# Side-chain changes in a nanobody designed against a bacterial single-stranded DNA-binding protein

The target was a bacterial single-stranded DNA-binding protein.

Target sequence: MNSVSLTGYLVANIESTEKGFVNFLLIAPRSASPGGTPRTDAIPCSCSGSEAAFAKAYLKKGSNIKVTGSIRVYGKEWCVNVNKISIGT

Starting nanobody, numbered sequentially along the chain: EVQLVESGGGLVQPGGSLRLSCAASGFTISDYLMSWVRQAPGKGLEWVSYIFEPLNMINYADSVKGRFTISRDNSKNTLYLQMNSLRAEDTASYYCARGFVLDGRPDVWGQGTLVTVSS

Here is the predicted structure of the unmutated complex.
């Protein structure tokens, strides 16, 4: 099984991408460390089809979302290949 | 050993241009999300730009969009930030970083290079 579920927010509007893909950076907060300020992870995400159309139409800087998908590897890099985006709290 | 070294900072007049360089060693920059962050005197870290080559992702903070351009030269393993139409509020220490950290220090970043925009 290759499945991931993340919640986070966008720090920039989605720029147009080519060939029916929409790509964005999801900022996922980590749980607070003992004695420290919570840190974040920056998660590259890619989507196509209806999820790309949804992302382009509705996601903007500051959007809080949940993504579900799978990890896709490119040599030494990876992203979340998104199958579902949900807007939420 | 992983290392990032920034250069190219200096004093420049408002409206001027400057190009920052970040030489990377110990890893290949095209394999990672790379970013520029800055810190104005007495302020926190502010992200400026990021680039992620595998997805053709380039983006900028609203405050610099249209004036700054991130790029890389993979043959020199070097990241760049072209800064045009500089303003006084762009005065800061500029750092290149591997990865993107919004509210904290990057795990891998350089020593910084100071840019002062003043008449």
């Amino acid at each position: 099984m290759n499945s991931v579920s993340l919640t986070g927010y966008l720090v920039a509007n989605i720029e147009s991408t080519e060939k029916g893909f929409v790509n964005f950076l999801l900022i996922a907060p980590r749980s607070a460390s003992p004695g420290g300020t919570p840190r974040t992870d920056a998660i590259p995400c890619s989507c196509s089809g209806s999820e790309a159309a949804f992302a382009k139409a509705y996601l903007k800087k500051g959007s809080n979302i949940k993504v579900t998908g799978s990890i896709r590897v490119y040599g030494k890099e990876w992203c979340v290949n998104v199958n579902k985006i949900s807007i939420g709290t | 050993e992983v290392q990032l070294v920034e250069s190219g900072g200096g004093l420049v007049q408002p409206g001027g241009s400057l190009r920052l360089s970040c030489a990377a060693s110990g890893f290949t920059i095209s394999d990672y999300l790379m970013s520029w962050v800055r810190q104005a005197p007495g302020k926190g870290l502010e992200w400026v730009s990021y680039i992620f080559e595998p997805l053709n992702m380039i983006n900028y903070a609203d405050s610099v969009k249209g004036r700054f351009t991130i790029s890389r030269d993979n043959s020199k393993n070097t990241l760049y930030l072209q800064m045009n139409s500089l303003r006084a509020e762009d005065t800061a220490s500029y750092y290149c970083a591997r990865g993107f950290v919004l509210d904290g220090r990057p795990d891998v970043w350089g020593q910084g290079t100071l840019v002062t925009v003043s008449s």

All structures and binding outcomes described here were computed, and none was measured.

1. The binding prediction for I29L with F100L was a loss. In the starting binder, I29 had no stable contact, whereas F100 in CDR3 lay against target V11, L25, I27 and A42. The mutant could not be placed with confidence. Leucine may have covered this hydrophobic patch less fully than the ring, although I29L could also have contributed.

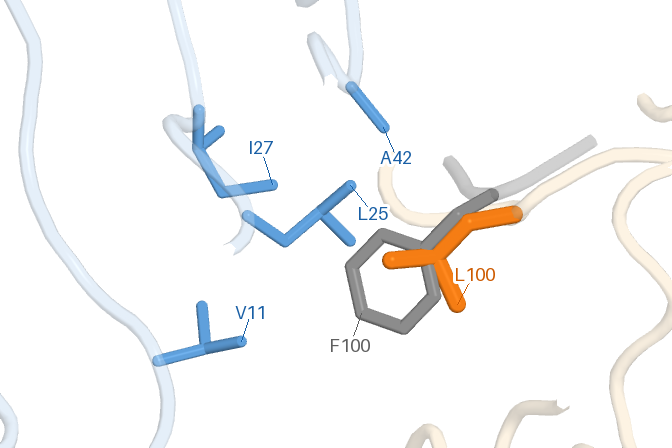
F100L beside target V11, L25, I27 and A42, with the old side chain gray, the new one orange and target residues blue. Throughout, dashed lines are the polar contacts of just the one model drawn; some don't hold up in repeat predictions, and the text doesn't count them.

2. With F52Q and L55F, predicted binding went down. In CDR2, F52 had touched target P44 and E77, while L55 nestled among target N23, P44, S46, Y74 and C79. No reliable arrangement emerged, perhaps because glutamine gave up nonpolar surface or phenylalanine crowded the leucine's site.

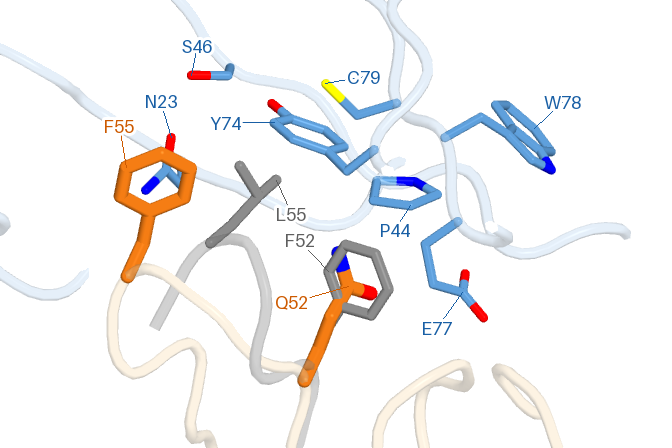
L55F and F52Q laid onto the earlier pose, near target N23, P44, Y74 and E77.

3. Y32F with M57G weakened modelled binding and left the binder's position uncertain. Y32 had formed a backbone hydrogen bond to target E77, and M57 had rested on target N23, F24 and L25. Glycine removes that packing and loosens the backbone, making it the likelier cause.

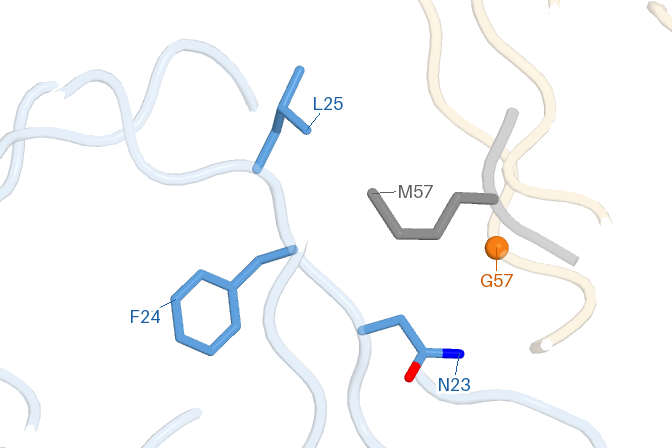
M57G beside target N23, F24 and L25.

4. The computed result for Y50F with D107A was a gain, and this mutant became the running best. F50 kept the contact with target L25, a nonpolar neighbour that may suit a ring without a hydroxyl. Target R39 lost both its salt bridge to binder D107 and its backbone hydrogen bond to binder R105, so these links appeared dispensable. Neither change could be credited alone.

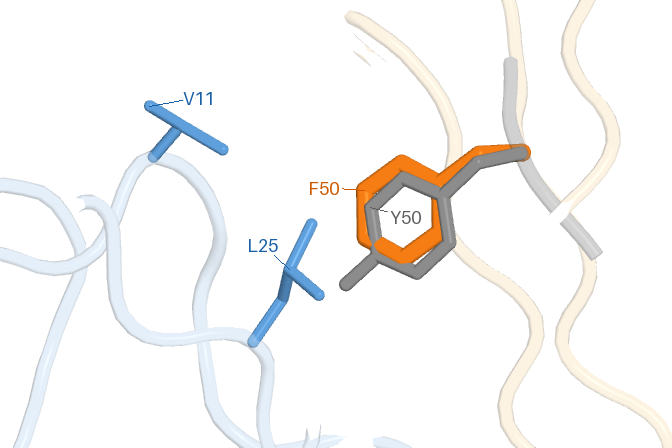
Y50F beside target V11 and L25.

5. For F50N with L55I, predicted binding fell sharply, and no dependable complex was obtained. Asparagine replaced the ring beside target L25 with a small polar group. Isoleucine, which branches nearer the backbone than leucine, may also have fitted poorly against target N23, P44, S46 and C79.

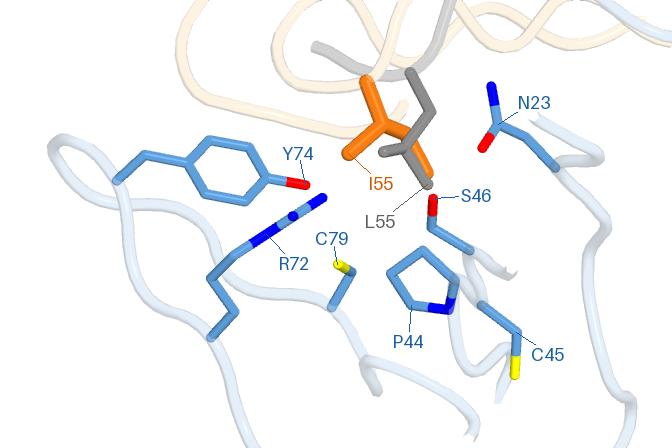
L55I among target N23, P44, S46, Y74 and C79.

6. F50Y with M57I greatly weakened predicted binding, leaving the new contacts unresolved. M57 had reached target F24, L25 and P44, which a stiffer, branched isoleucine might not manage. Because the starting binder had accommodated Y50, suspicion fell mainly on M57I.

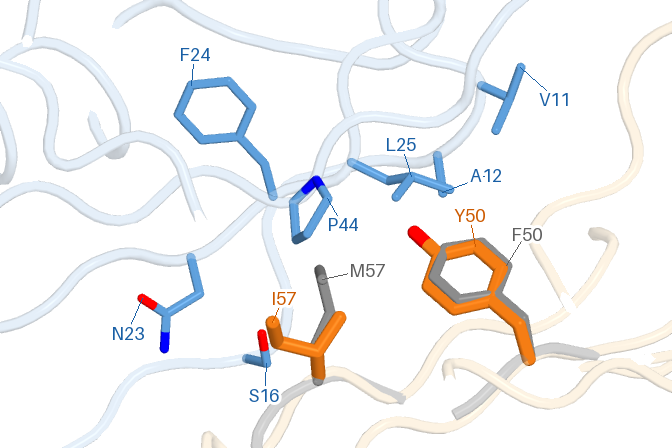
M57I and F50Y laid onto the earlier pose, near target V11, F24, L25 and P44.

7. The prediction for D31Y with L55S was a large loss, with no trustworthy placement. D31 had touched target K76 but sat near the like-charged E77. Any relief of that repulsion was probably outweighed by small, polar serine vacating the leucine's site around target P44 and C79.

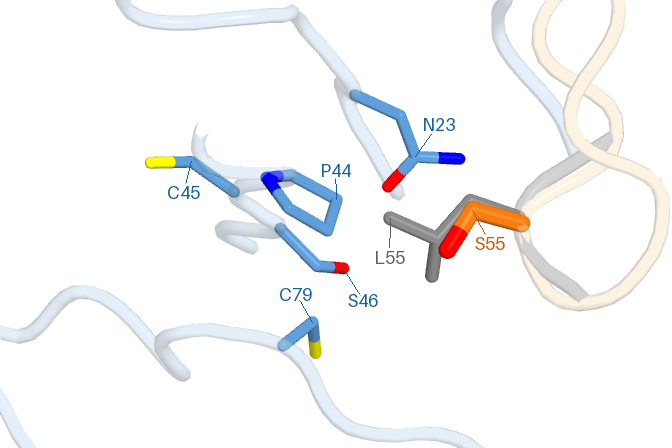
L55S laid onto the earlier pose, near target N23, P44, S46 and C79.

8. With Y32K and L102V, modelled binding went up, and both were carried forward. In CDR1, Y32 had only grazed target E77, whereas the positively charged K32 formed a salt bridge with it. In CDR3, L102 had contacted target Y9 and V11, and the shorter valine met I27 instead. The charge pair was a plausible source of the gain, but was not tested alone.

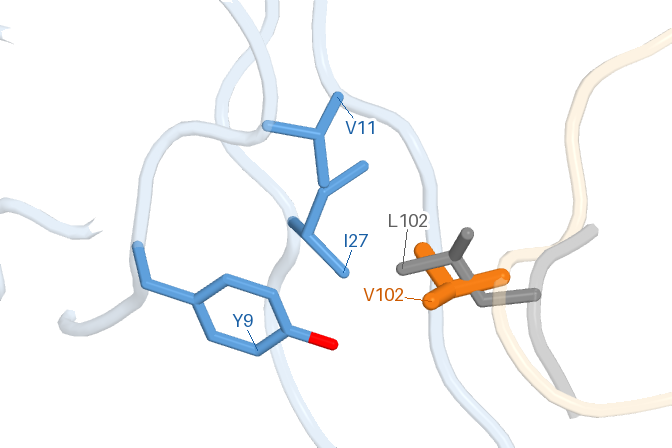
L102V beside target Y9, V11 and I27.

9. F50Y with N56S left predicted binding essentially unchanged, and the running best stood. Y50 still met target L25. S56 kept a hydrogen bond to target E18 and lay against it, but lacked the backbone bond that N56 had made to target T17. The tolerance of tyrosine here pointed again to M57I in mutant 6.

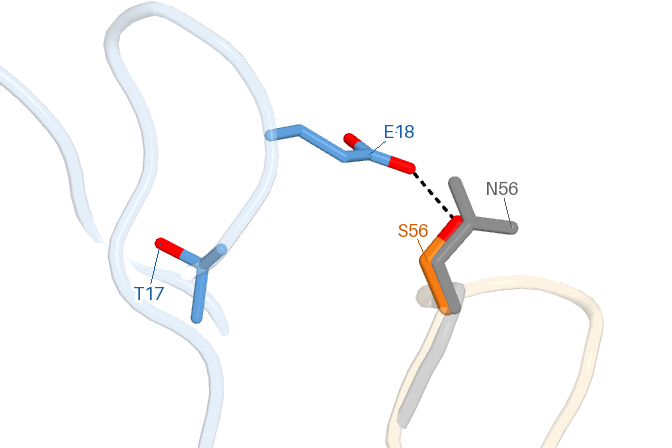
N56S beside target T17 and E18.

10. The computed outcome for F50L with F100Y was a large loss, and the binder found no convincing position. Both original rings had touched target L25. Leucine may have left a gap there, or the tyrosine hydroxyl may have been costly to bury among target V11, I27 and A42.

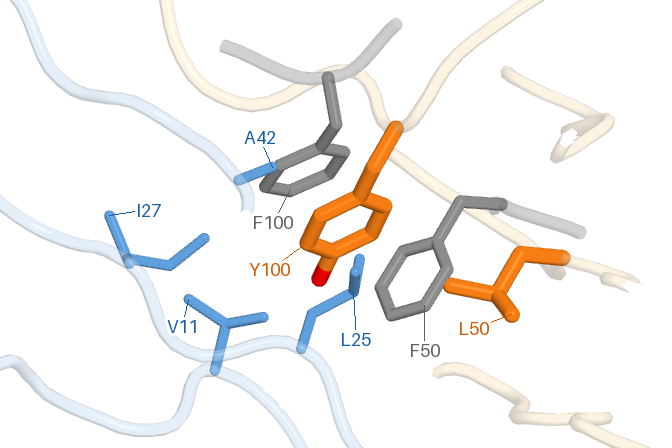
F100Y and F50L beside target V11, L25, I27 and A42.

11. For D31Y with M57L, predicted binding rose, giving a new running best. D31 had only brushed target K76 and E77, whereas Y31 lay against E77, plausibly exchanging charge repulsion for useful contact. L57 retained target N23, F24 and L25 but no longer reached P44. The two contributions could not be separated.

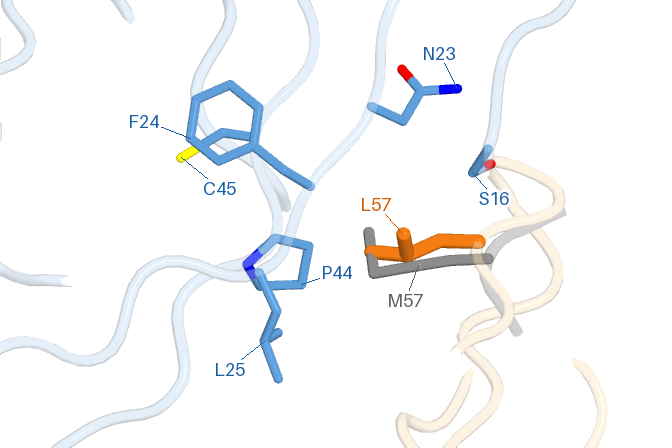
M57L beside target N23, F24, L25 and P44.

12. Y31F with I58L left modelled binding about the same, and neither was kept. F31 touched target Y74 as well as E77, and L58 skimmed target E15, where I58 had lacked a stable contact. Binder L55 meanwhile lost target Y74, so the rearrangements may have cancelled out. The hydroxyl of Y31 appeared unnecessary.

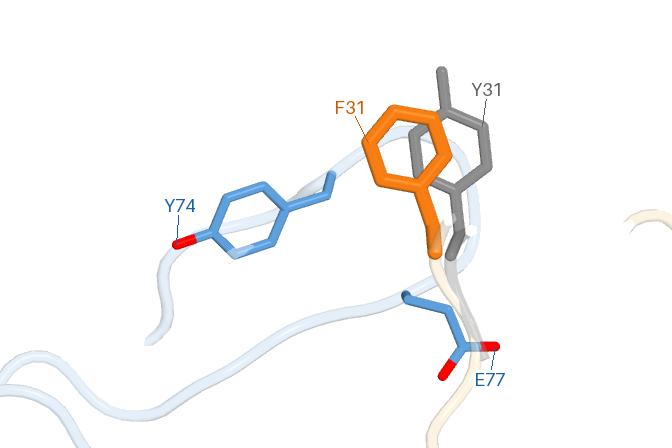
Y31F beside target Y74 and E77.

13. The prediction for F50W with I58L was a large loss, without a reliable bound arrangement. Since I58L had just been tolerated, the likelier explanation was that tryptophan was too bulky for the space F50 occupied beside target L25.

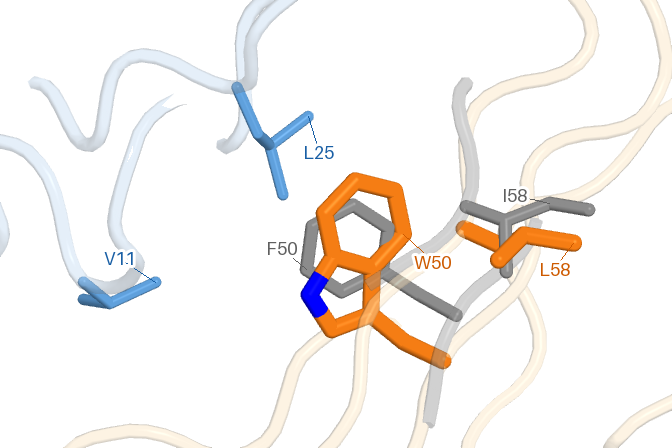
F50W and I58L, shown with target V11 and L25.

14. With L33V and P54S, computed binding dropped steeply. The local contacts did not explain this, since V33 still met target L25 and S54 still met target Y74. However, binder K32 lost its salt bridge to target E77, and binder L55 lost Y74. A shorter side chain at 33, or the loss of proline's rigidity, may have shifted the loops.

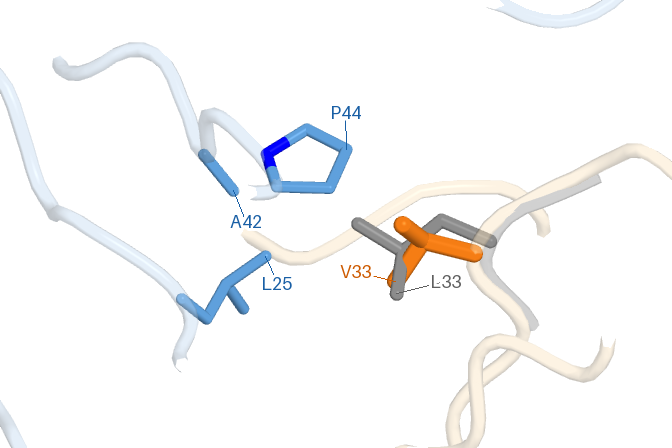
L33V beside target L25, A42 and P44.

15. L55N with L57M greatly weakened predicted binding. N55 kept the backbone hydrogen bond to target N23 and bonded to it through the side chain too, but gave up target P44, S46, Y74 and C79. M57 kept the leucine's contacts and regained target P44, while binder F52 lost target E77. As methionine had served in earlier designs, the loss probably arose at position 55, where hydrogen bonding seemed a poor substitute for hydrophobic packing.

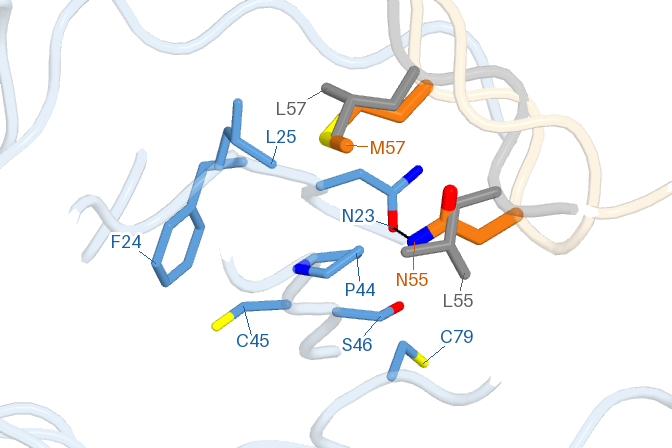
L55N and L57M among target N23, F24, L25, P44, S46 and C79.

16. The modelled result for F50Q with L57Q was a large loss, and the mutant could not be positioned reliably. F50 and L57 had both covered target L25, with L57 extending to target N23 and F24. Glutamine amides would probably have shed water there without finding adequate polar partners.

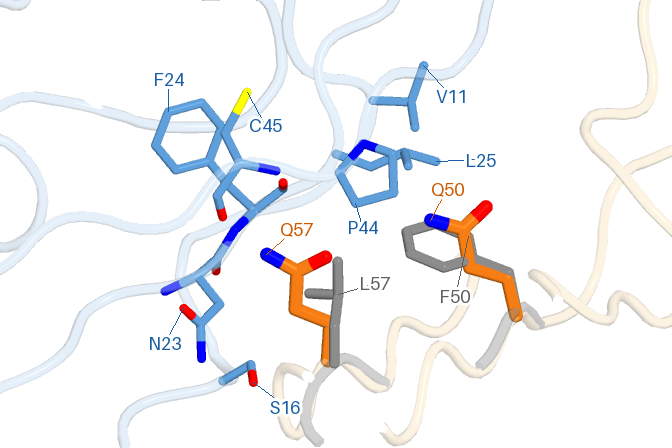
L57Q and F50Q laid onto the earlier pose, near target V11, N23, F24 and L25.

17. For F52H with F100W, predicted binding fell sharply. H52 kept target P44 but lost E77, while W100 touched the same residues as F100. Elsewhere, binder L55, L57 and V102 lost target S46, L25 and I27, respectively. The larger ring may have propped the surfaces apart, although the more polar histidine could also have been responsible.

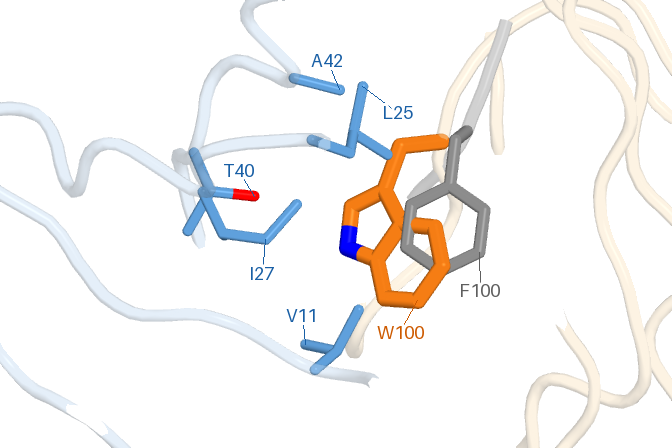
F100W beside target V11, L25, I27, T40 and A42.

The best design overall was mutant 11, which carried D31Y, Y32K, Y50F, M57L, L102V and D107A. It was predicted to bind far better than the starting nanobody, and its interface was modelled with moderate confidence.

Final sequence: EVQLVESGGGLVQPGGSLRLSCAASGFTISYKLMSWVRQAPGKGLEWVSFIFEPLNLINYADSVKGRFTISRDNSKNTLYLQMNSLRAEDTASYYCARGFVVDGRPAVWGQGTLVTVSS

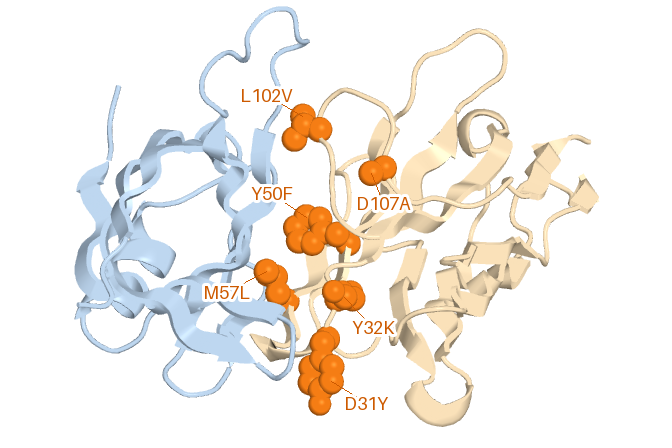
The whole final complex, with the target pale blue, the binder pale orange and side chains that differ from the start as orange spheres.

The predictions favored a binder that covered the target's hydrophobic strand surface with closely fitting nonpolar side chains. Binder F100 lay over target V11, L25, I27 and A42, binder L33, F50 and L57 converged on target L25, and binder F52, P54 and L55 covered the region around target P44 and Y74. Leucine was preferred at 55 and phenylalanine at 52 and 100, while position 50 accepted phenylalanine or tyrosine and position 57 leucine or methionine. Beside target E77, the favored design had lysine at 32 and an uncharged ring at 31. It also retained salt bridges from framework D62 and K65 to target K61 and E15, respectively, although their value went untested.

Because changes came in pairs, these preferences remain inferences. Taken together, the predictions argued against small or strongly polar replacements in the hydrophobic centre, tryptophan at 50 or 100, isoleucine at 55 or 57, and shortening L33 while removing the proline at 54.